The target is a bacterial UBP-type domain-containing protein, possibly a single domain of it.

Target sequence: MTATVDPHLMYVRNVLPRTPQGCEECLVGGSSWPHLRLCPRCGHVGCCDSSPMRHASRHAHAVGDPIVESYEPGENWRWCYVDQAFA

Starting nanobody, numbered sequentially along the chain: QVQLQESGGGLVQPGGSLRLSCAASGRIDSNDLMSWFRQAPGKEREFVATALWSTGSTFYADSVQGRFTVSRDNAKNTVYLQMNSLKPEDTAVYYCAISREPLHFYYPDYWGQGTQVTVSS

In silico complex, binder last:
């Protein structure tokens, strides 16, 4: 275990995106998203914080899932909402 | 509104080091992500590294991980890129950039003019 490892990575799992085509809530409600995020604990796909609805961060807050990762091609970063840091 | 000015580029031998600076004029917000990109001749601009202005939390492209370090001096509104163990494939124009939107560092809102780094014997 390195000093740079965020302890909230313990919640990351190998999950499939629940809605691979887009933001789960936006697809139901008819909203749009500029970029997508994936919750690696449960598979929730949500819109980014630049979107009107910000479903990914709202999901993280509502269910207590601290880690999000980019669901955009060519991006491989993760973010911890609790520590406000890259994980 | 912010303007960015890179400096510190130059010619260096393989295995050498360079330190780039990016001075920002204007406001830098706490949630801003300060990033470095690079573009080699005939290639698309690629992400190198980013740092969150408020905390200094960093993320690096795989190709530079362990060799490059981003740091910042909040008092001088300046971001640095320390480049160690330089290779010929690091030859590129290096750009400083700012993203104002949370976690949108691949899509910066403001760009600097660039500084040339050449790694050659």
């Amino acid at each position: 275990m390195t000093a740079t490892v965020d302890p909230h990575l313990m919640y990351v799992r190998n999950v499939l995106p629940r809605t691979p085509q887009g933001c789960e809530e936006c697809l139901v409600g008819g909203s749009s998203w500029p970029h997508l995020r994936l919750c690696p604990r449960c598979g929730h796909v949500g819109c980014c914080d630049s979107s009107p609805m910000r479903h990914a961060s709202r999901h993280a807050h509502a269910v207590g899932d601290p880690i999000v990762e980019s669901y955009e091609p060519g991006e491989n970063w993760r973010w911890c909402y609790v520590d406000q840091a890259f994980a | 509104q912010v303007q960015l000015q890179e400096s510190g580029g130059g010619l260096v031998q393989p295995g050498g080091s360079l330190r780039l600076s990016c001075a920002a004029s204007g406001r830098i917000d706490s949630n801003d992500l300060m990033s470095w990109f690079r573009q080699a001749p005939g290639k698309e601009r690629e992400f190198v590294a980013t740092a969150l202005w408020s905390t200094g939390s960093t993320f690096y492209a795989d190709s530079v991980q362990g060799r490059f370090t981003v740091s910042r001096d909040n008092a001088k509104n300046t971001v640095y890129l320390q480049m160690n163990s330089l290779k010929p494939e690091d030859t590129a124009v290096y750009y400083c950039a700012i993203s104002r939107e949370p976690l949108h560092f691949y899509y910066p809102d403001y760009w600097g003019q660039g500084t040339q780094v050449t790694v050659s014997s």

All structures and shifts in binding described here were computed, and none was checked by experiment.

## Mutant 1

Swapping the nanobody's Ser57 to Asn in CDR2 and Phe105 to Leu in CDR3 was expected to hurt binding, so the starting design remained the current lead. Asn57 kept the hydrogen bond to the target's Phe86 backbone, and Leu105 still lay against target Trp77 and Phe86. The cost may have arisen nearby, where binder Leu103 lost touch with Phe86 and binder His104 lost its hydrogen bond to target His35.

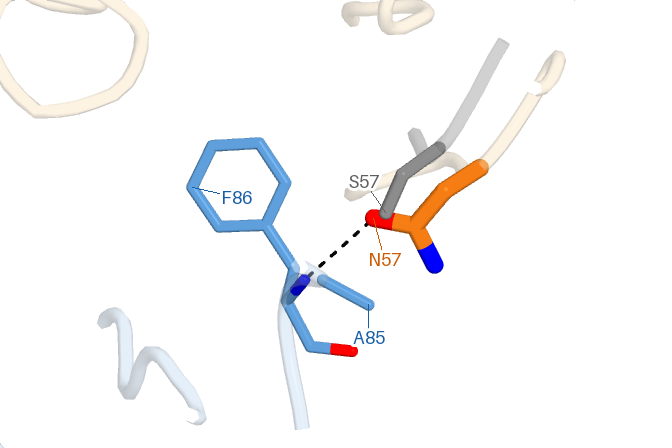
Ser57 to Asn beside target Ala85 and Phe86, with the old side chain gray, the new one orange and target residues blue. Here and below, any dashes link polar atoms that lie close in one sampled model; a bond that most other predictions lack is treated as absent in the text.

## Mutant 2

With Glu101 to Gln and Tyr106 to Asp, both in CDR3, computed binding went down sharply. Glu101 had hydrogen-bonded to target Ser50, and Tyr106 had rested on target Glu75 and Trp77. No reliable complex emerged, but replacing a ring with a negative charge beside Glu75 was a plausible liability.

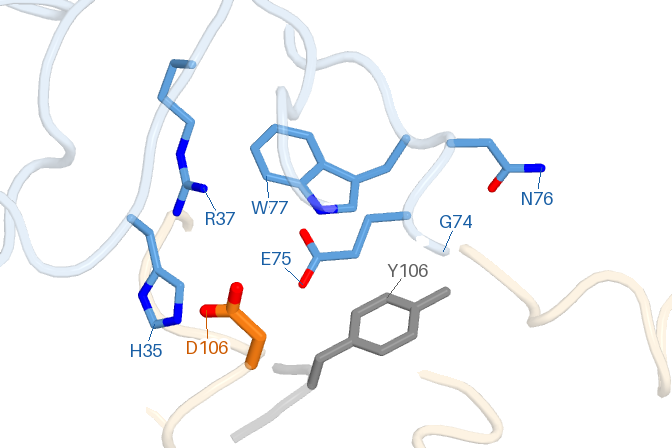
Tyr106 to Asp, with target residues including Glu75 and Trp77.

## Mutant 3

Leu33 to Tyr in CDR1 and His104 to Asp in CDR3 left computed binding about level, and neither was kept. Tyr33 met target Phe86 as leucine had. Asp104 traded contact with target His35 for a salt bridge to Arg37 and a hydrogen bond to Ser50. Binder Leu52 gained packing against target Trp79 while binder Leu103 lost Phe86, so gains and losses may have cancelled.

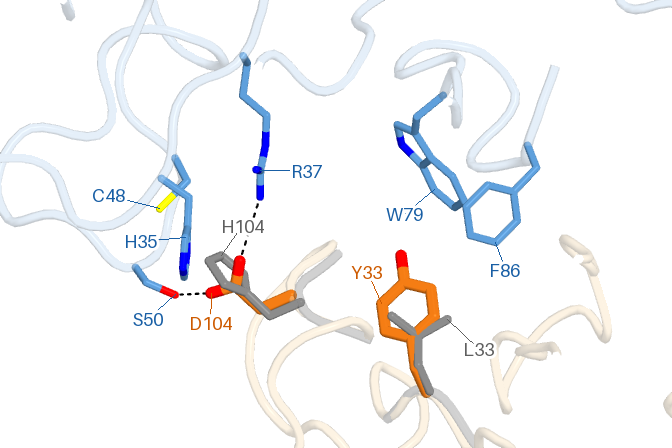
His104 to Asp and Leu33 to Tyr, with target His35, Arg37, Ser50 and Phe86.

## Mutant 4

The mutant carrying Phe105 to Lys and Tyr107 to Arg was far inferior by the score. Phe105 had covered target Trp77 and Phe86, while Tyr107 had touched target His35 and hydrogen-bonded to Glu75. The new placement was uncertain, but flexible, charged side chains were probably poor substitutes for rings against these aromatic residues.

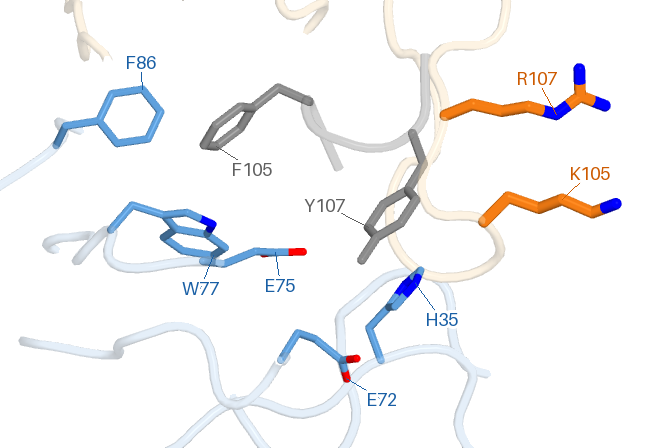
Phe105 to Lys and Tyr107 to Arg, overlaid on the earlier pose, with target His35, Glu75, Trp77 and Phe86.

## Mutant 5

Two CDR2 swaps, Leu52 to Asp and Phe59 to Val, were expected to hurt badly. Leu52 had only grazed target Trp79 and Gln84, whereas Phe59 had spanned target Asn76, Trp77 and Phe86. Valine may have been too short, or aspartate too polar beside Trp79, though no dependable model was available to tell.

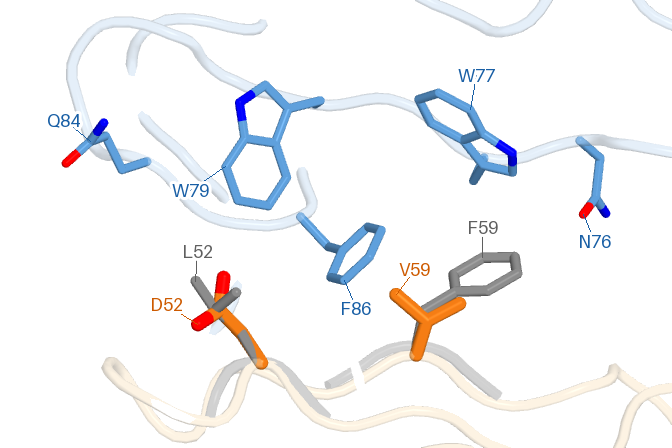
Phe59 to Val and Leu52 to Asp, overlaid on the earlier pose, with target Trp77, Trp79, Gln84 and Phe86.

## Mutant 6

After Ser57 to Gln and Leu103 to Ile, computed binding fell steeply. Ser57 had sat against target Ala85. Leu103 had nestled among target Trp77, Trp79 and Phe86, with its backbone hydrogen-bonded to Arg37. Isoleucine branches closer to the backbone and might have disturbed that fit, although the mutant could not be placed reliably.

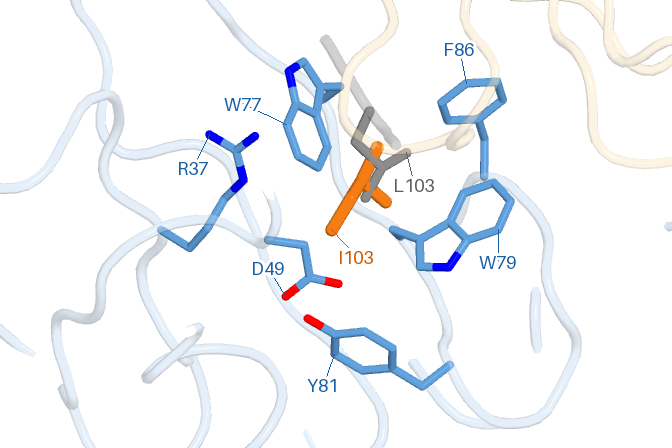
Leu103 to Ile, with target Arg37, Trp77, Trp79 and Phe86.

## Mutant 7

Ser57 to Trp with Glu101 to Tyr proved much inferior by the score. The original residues had hydrogen-bonded to the target's Phe86 backbone and Ser50, respectively. The new geometry was unresolved, but bulky rings could have crowded either polar contact.

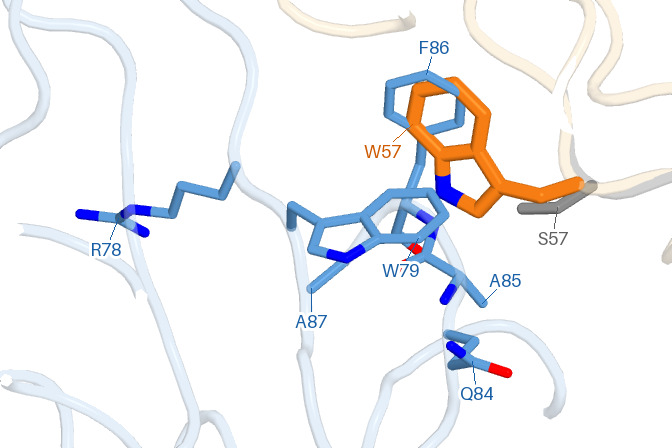
Ser57 to Trp, overlaid on the earlier pose, with target Gln84, Ala85 and Phe86.

## Mutant 8

Pairing Ser57 to Arg with Phe105 to Leu sent computed binding far down, with no trustworthy pose. Mutant 1 differed only in having Asn57 and had suffered less. That comparison suggested that long, charged arginine fitted poorly beside target Ala85 and Phe86.

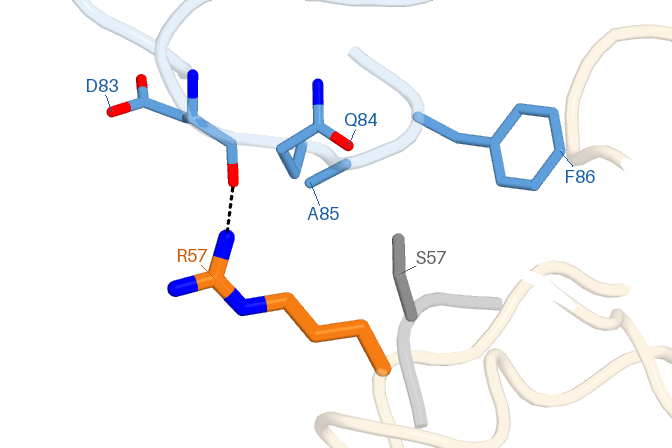
Ser57 to Arg, with target Asp83, Gln84, Ala85 and Phe86.

## Mutant 9

With Phe59 to Leu and His104 to Gln, computed binding went up, and this mutant became the current lead. Leu59 gave up target Asn76 but stayed against Trp77 and Phe86. Gln104 preserved the contacts with target His35 and added a hydrogen bond to Arg37. Its flexible amide can both donate and accept hydrogen bonds, a possible advantage, though neither swap was tested alone.

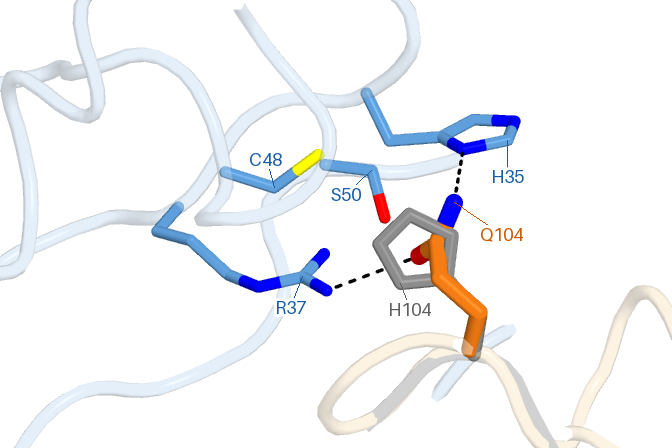
His104 to Gln, with target His35, Arg37, Cys48 and Ser50.

## Mutant 10

Leu59 to Ala and Tyr107 to Gln were expected to hurt the current lead severely. Leu59 had contacted target Trp77 and Phe86, and Tyr107 had lain along target His35 and Glu75, hydrogen-bonding to the latter. Both swaps removed packing surface, perhaps explaining why no convincing complex was found.

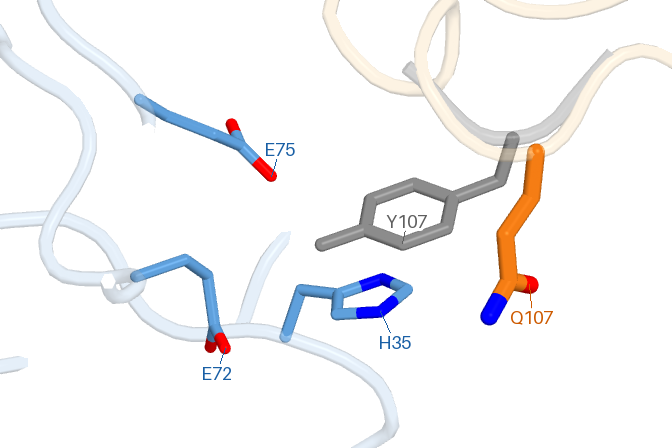
Tyr107 to Gln, overlaid on the earlier pose, with target His35, Glu72 and Glu75.

## Mutant 11

The mutant with Thr58 to Asn in CDR2 and Phe105 to Met was superior by the score and became the current lead, retaining Leu59 and Gln104. Before and after, position 58 merely brushed target Phe86, and position 105 pressed against Trp77 and Phe86. The contacts therefore did not explain the gain, although pliable methionine may have fitted those rings more comfortably.

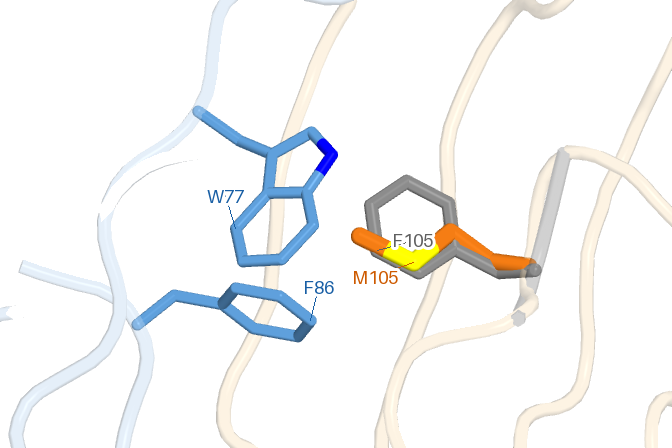
Phe105 to Met, with target Trp77 and Phe86.

## Mutant 12

Returning Leu59 to Phe while swapping Tyr106 to Gly drove computed binding steeply down and left the pose uncertain. Phe59 had been accommodated in the starting design, so suspicion fell on glycine, which removed the ring against target Glu75 and Trp77 and may have loosened CDR3.

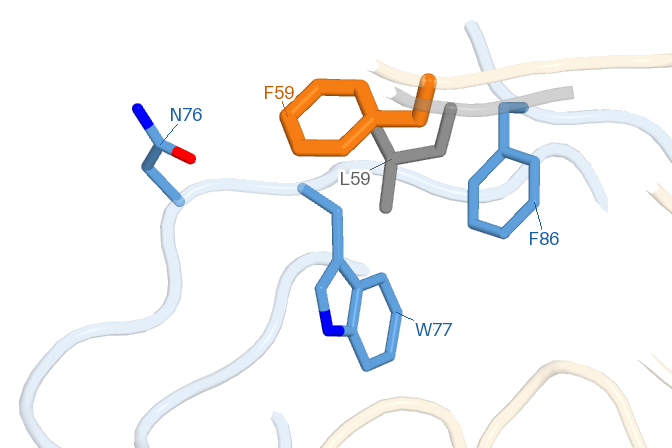
Leu59 to Phe, with target Asn76, Trp77 and Phe86.

## Mutant 13

Ser57 to Thr and Met105 to Trp were expected to hurt greatly. Threonine added a branch where serine had met the target's Ala85 and Phe86 backbone, and tryptophan added bulk where methionine had met Trp77 and Phe86. Either could have caused crowding, but there was no reliable structure to check.

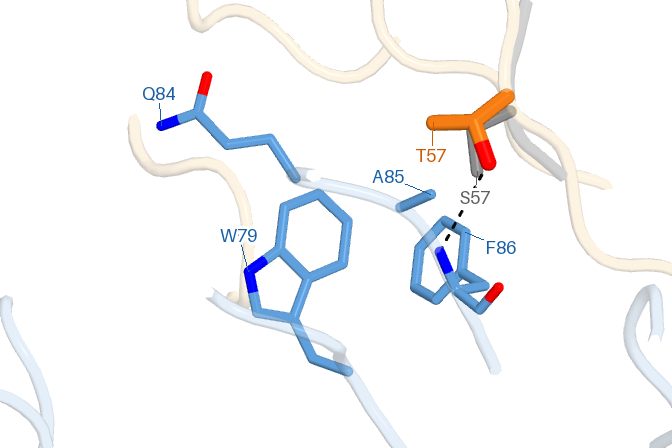
Ser57 to Thr, with target Trp79, Gln84, Ala85 and Phe86.

## Mutant 14

Reverting Gln104 to His and Met105 to Phe gave a mutant far inferior by the score. His104 hydrogen-bonded to target His35 and Ser50 and touched Cys48, but lacked glutamine's bond to Arg37. Phe105 kept methionine's partners. In this background, the predictions thus favored Gln104 and Met105 as a pair, even though histidine touched more of the target.

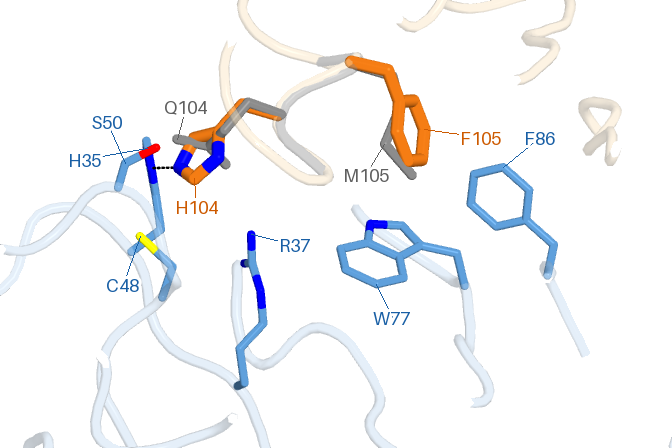
Gln104 to His and Met105 to Phe, with target His35, Arg37, Ser50, Trp77 and Phe86.

## Mutant 15

Ser57 to Asn with Gln104 to His brought computed binding far down. Asn57 preserved serine's contacts, but His104 bonded to target Ser50 instead of His35 and Arg37. Binder Glu101 lost its own bond to Ser50, Pro102 shifted from target Asp49 to Trp79, and binder Leu103 lost target Phe86. This suggested a disturbance spreading along CDR3.

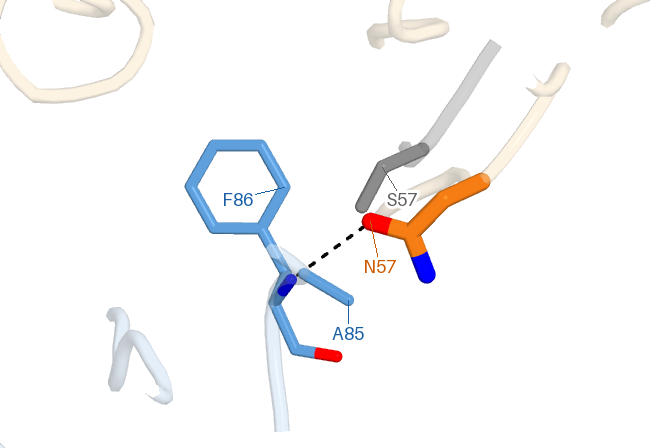
Ser57 to Asn, with target Ala85 and Phe86.

## Mutant 16

Leu52 to Asn and Leu103 to Phe were expected to hurt substantially. Leu52 had been peripheral, whereas Leu103 had fitted among target Trp77, Trp79 and Phe86. No credible pose resulted, as with isoleucine in mutant 6. Position 103 may need leucine's particular shape, although both mutants carried a second swap.

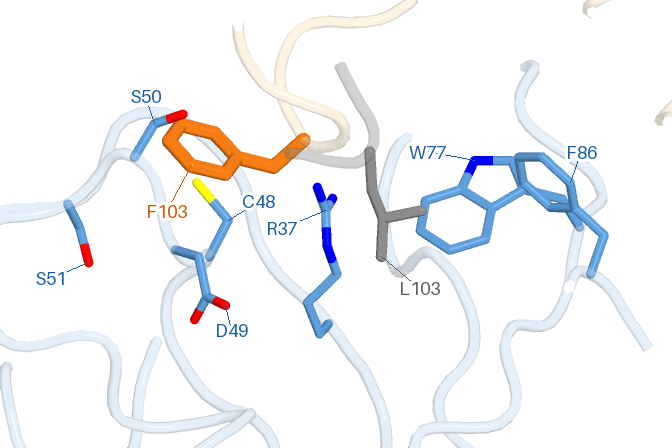
Leu103 to Phe, overlaid on the earlier pose, with target Arg37, Asp49, Trp77 and Phe86.

## What the predictions favored

Mutant 11 was the best design overall, carrying Thr58 to Asn, Phe59 to Leu, His104 to Gln and Phe105 to Met. It was superior to the start by the score, and its interface was modelled with moderate confidence.

Final sequence: QVQLQESGGGLVQPGGSLRLSCAASGRIDSNDLMSWFRQAPGKEREFVATALWSTGSNLYADSVQGRFTVSRDNAKNTVYLQMNSLKPEDTAVYYCAISREPLQMYYPDYWGQGTQVTVSS

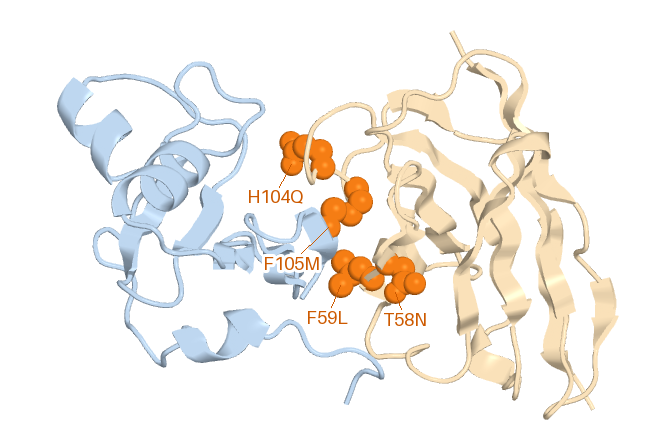
The final complex, with the target pale blue, the binder pale orange and side chains that differ from the start as orange spheres.

The predictions favored covering the target's Trp77, Trp79 and Phe86 with medium-sized hydrophobic side chains: binder Leu59, Leu103 and Met105, supported by Leu33 and Thr50. Around that patch, they favored a small Ser57 against the target backbone, Glu101 reaching target Ser50, and an amide at 104 bridging target His35 and Arg37. Binder Tyr106 and Tyr107 supplied rings against target Glu75, as well as Trp77 and His35, respectively.

The computed results argued against bulk at 57, reshaping Leu103, lysine or tryptophan at 105, shrinking 59 below leucine, and replacing either tyrosine. Because every mutant carried two swaps, these preferences for individual positions remain inferences.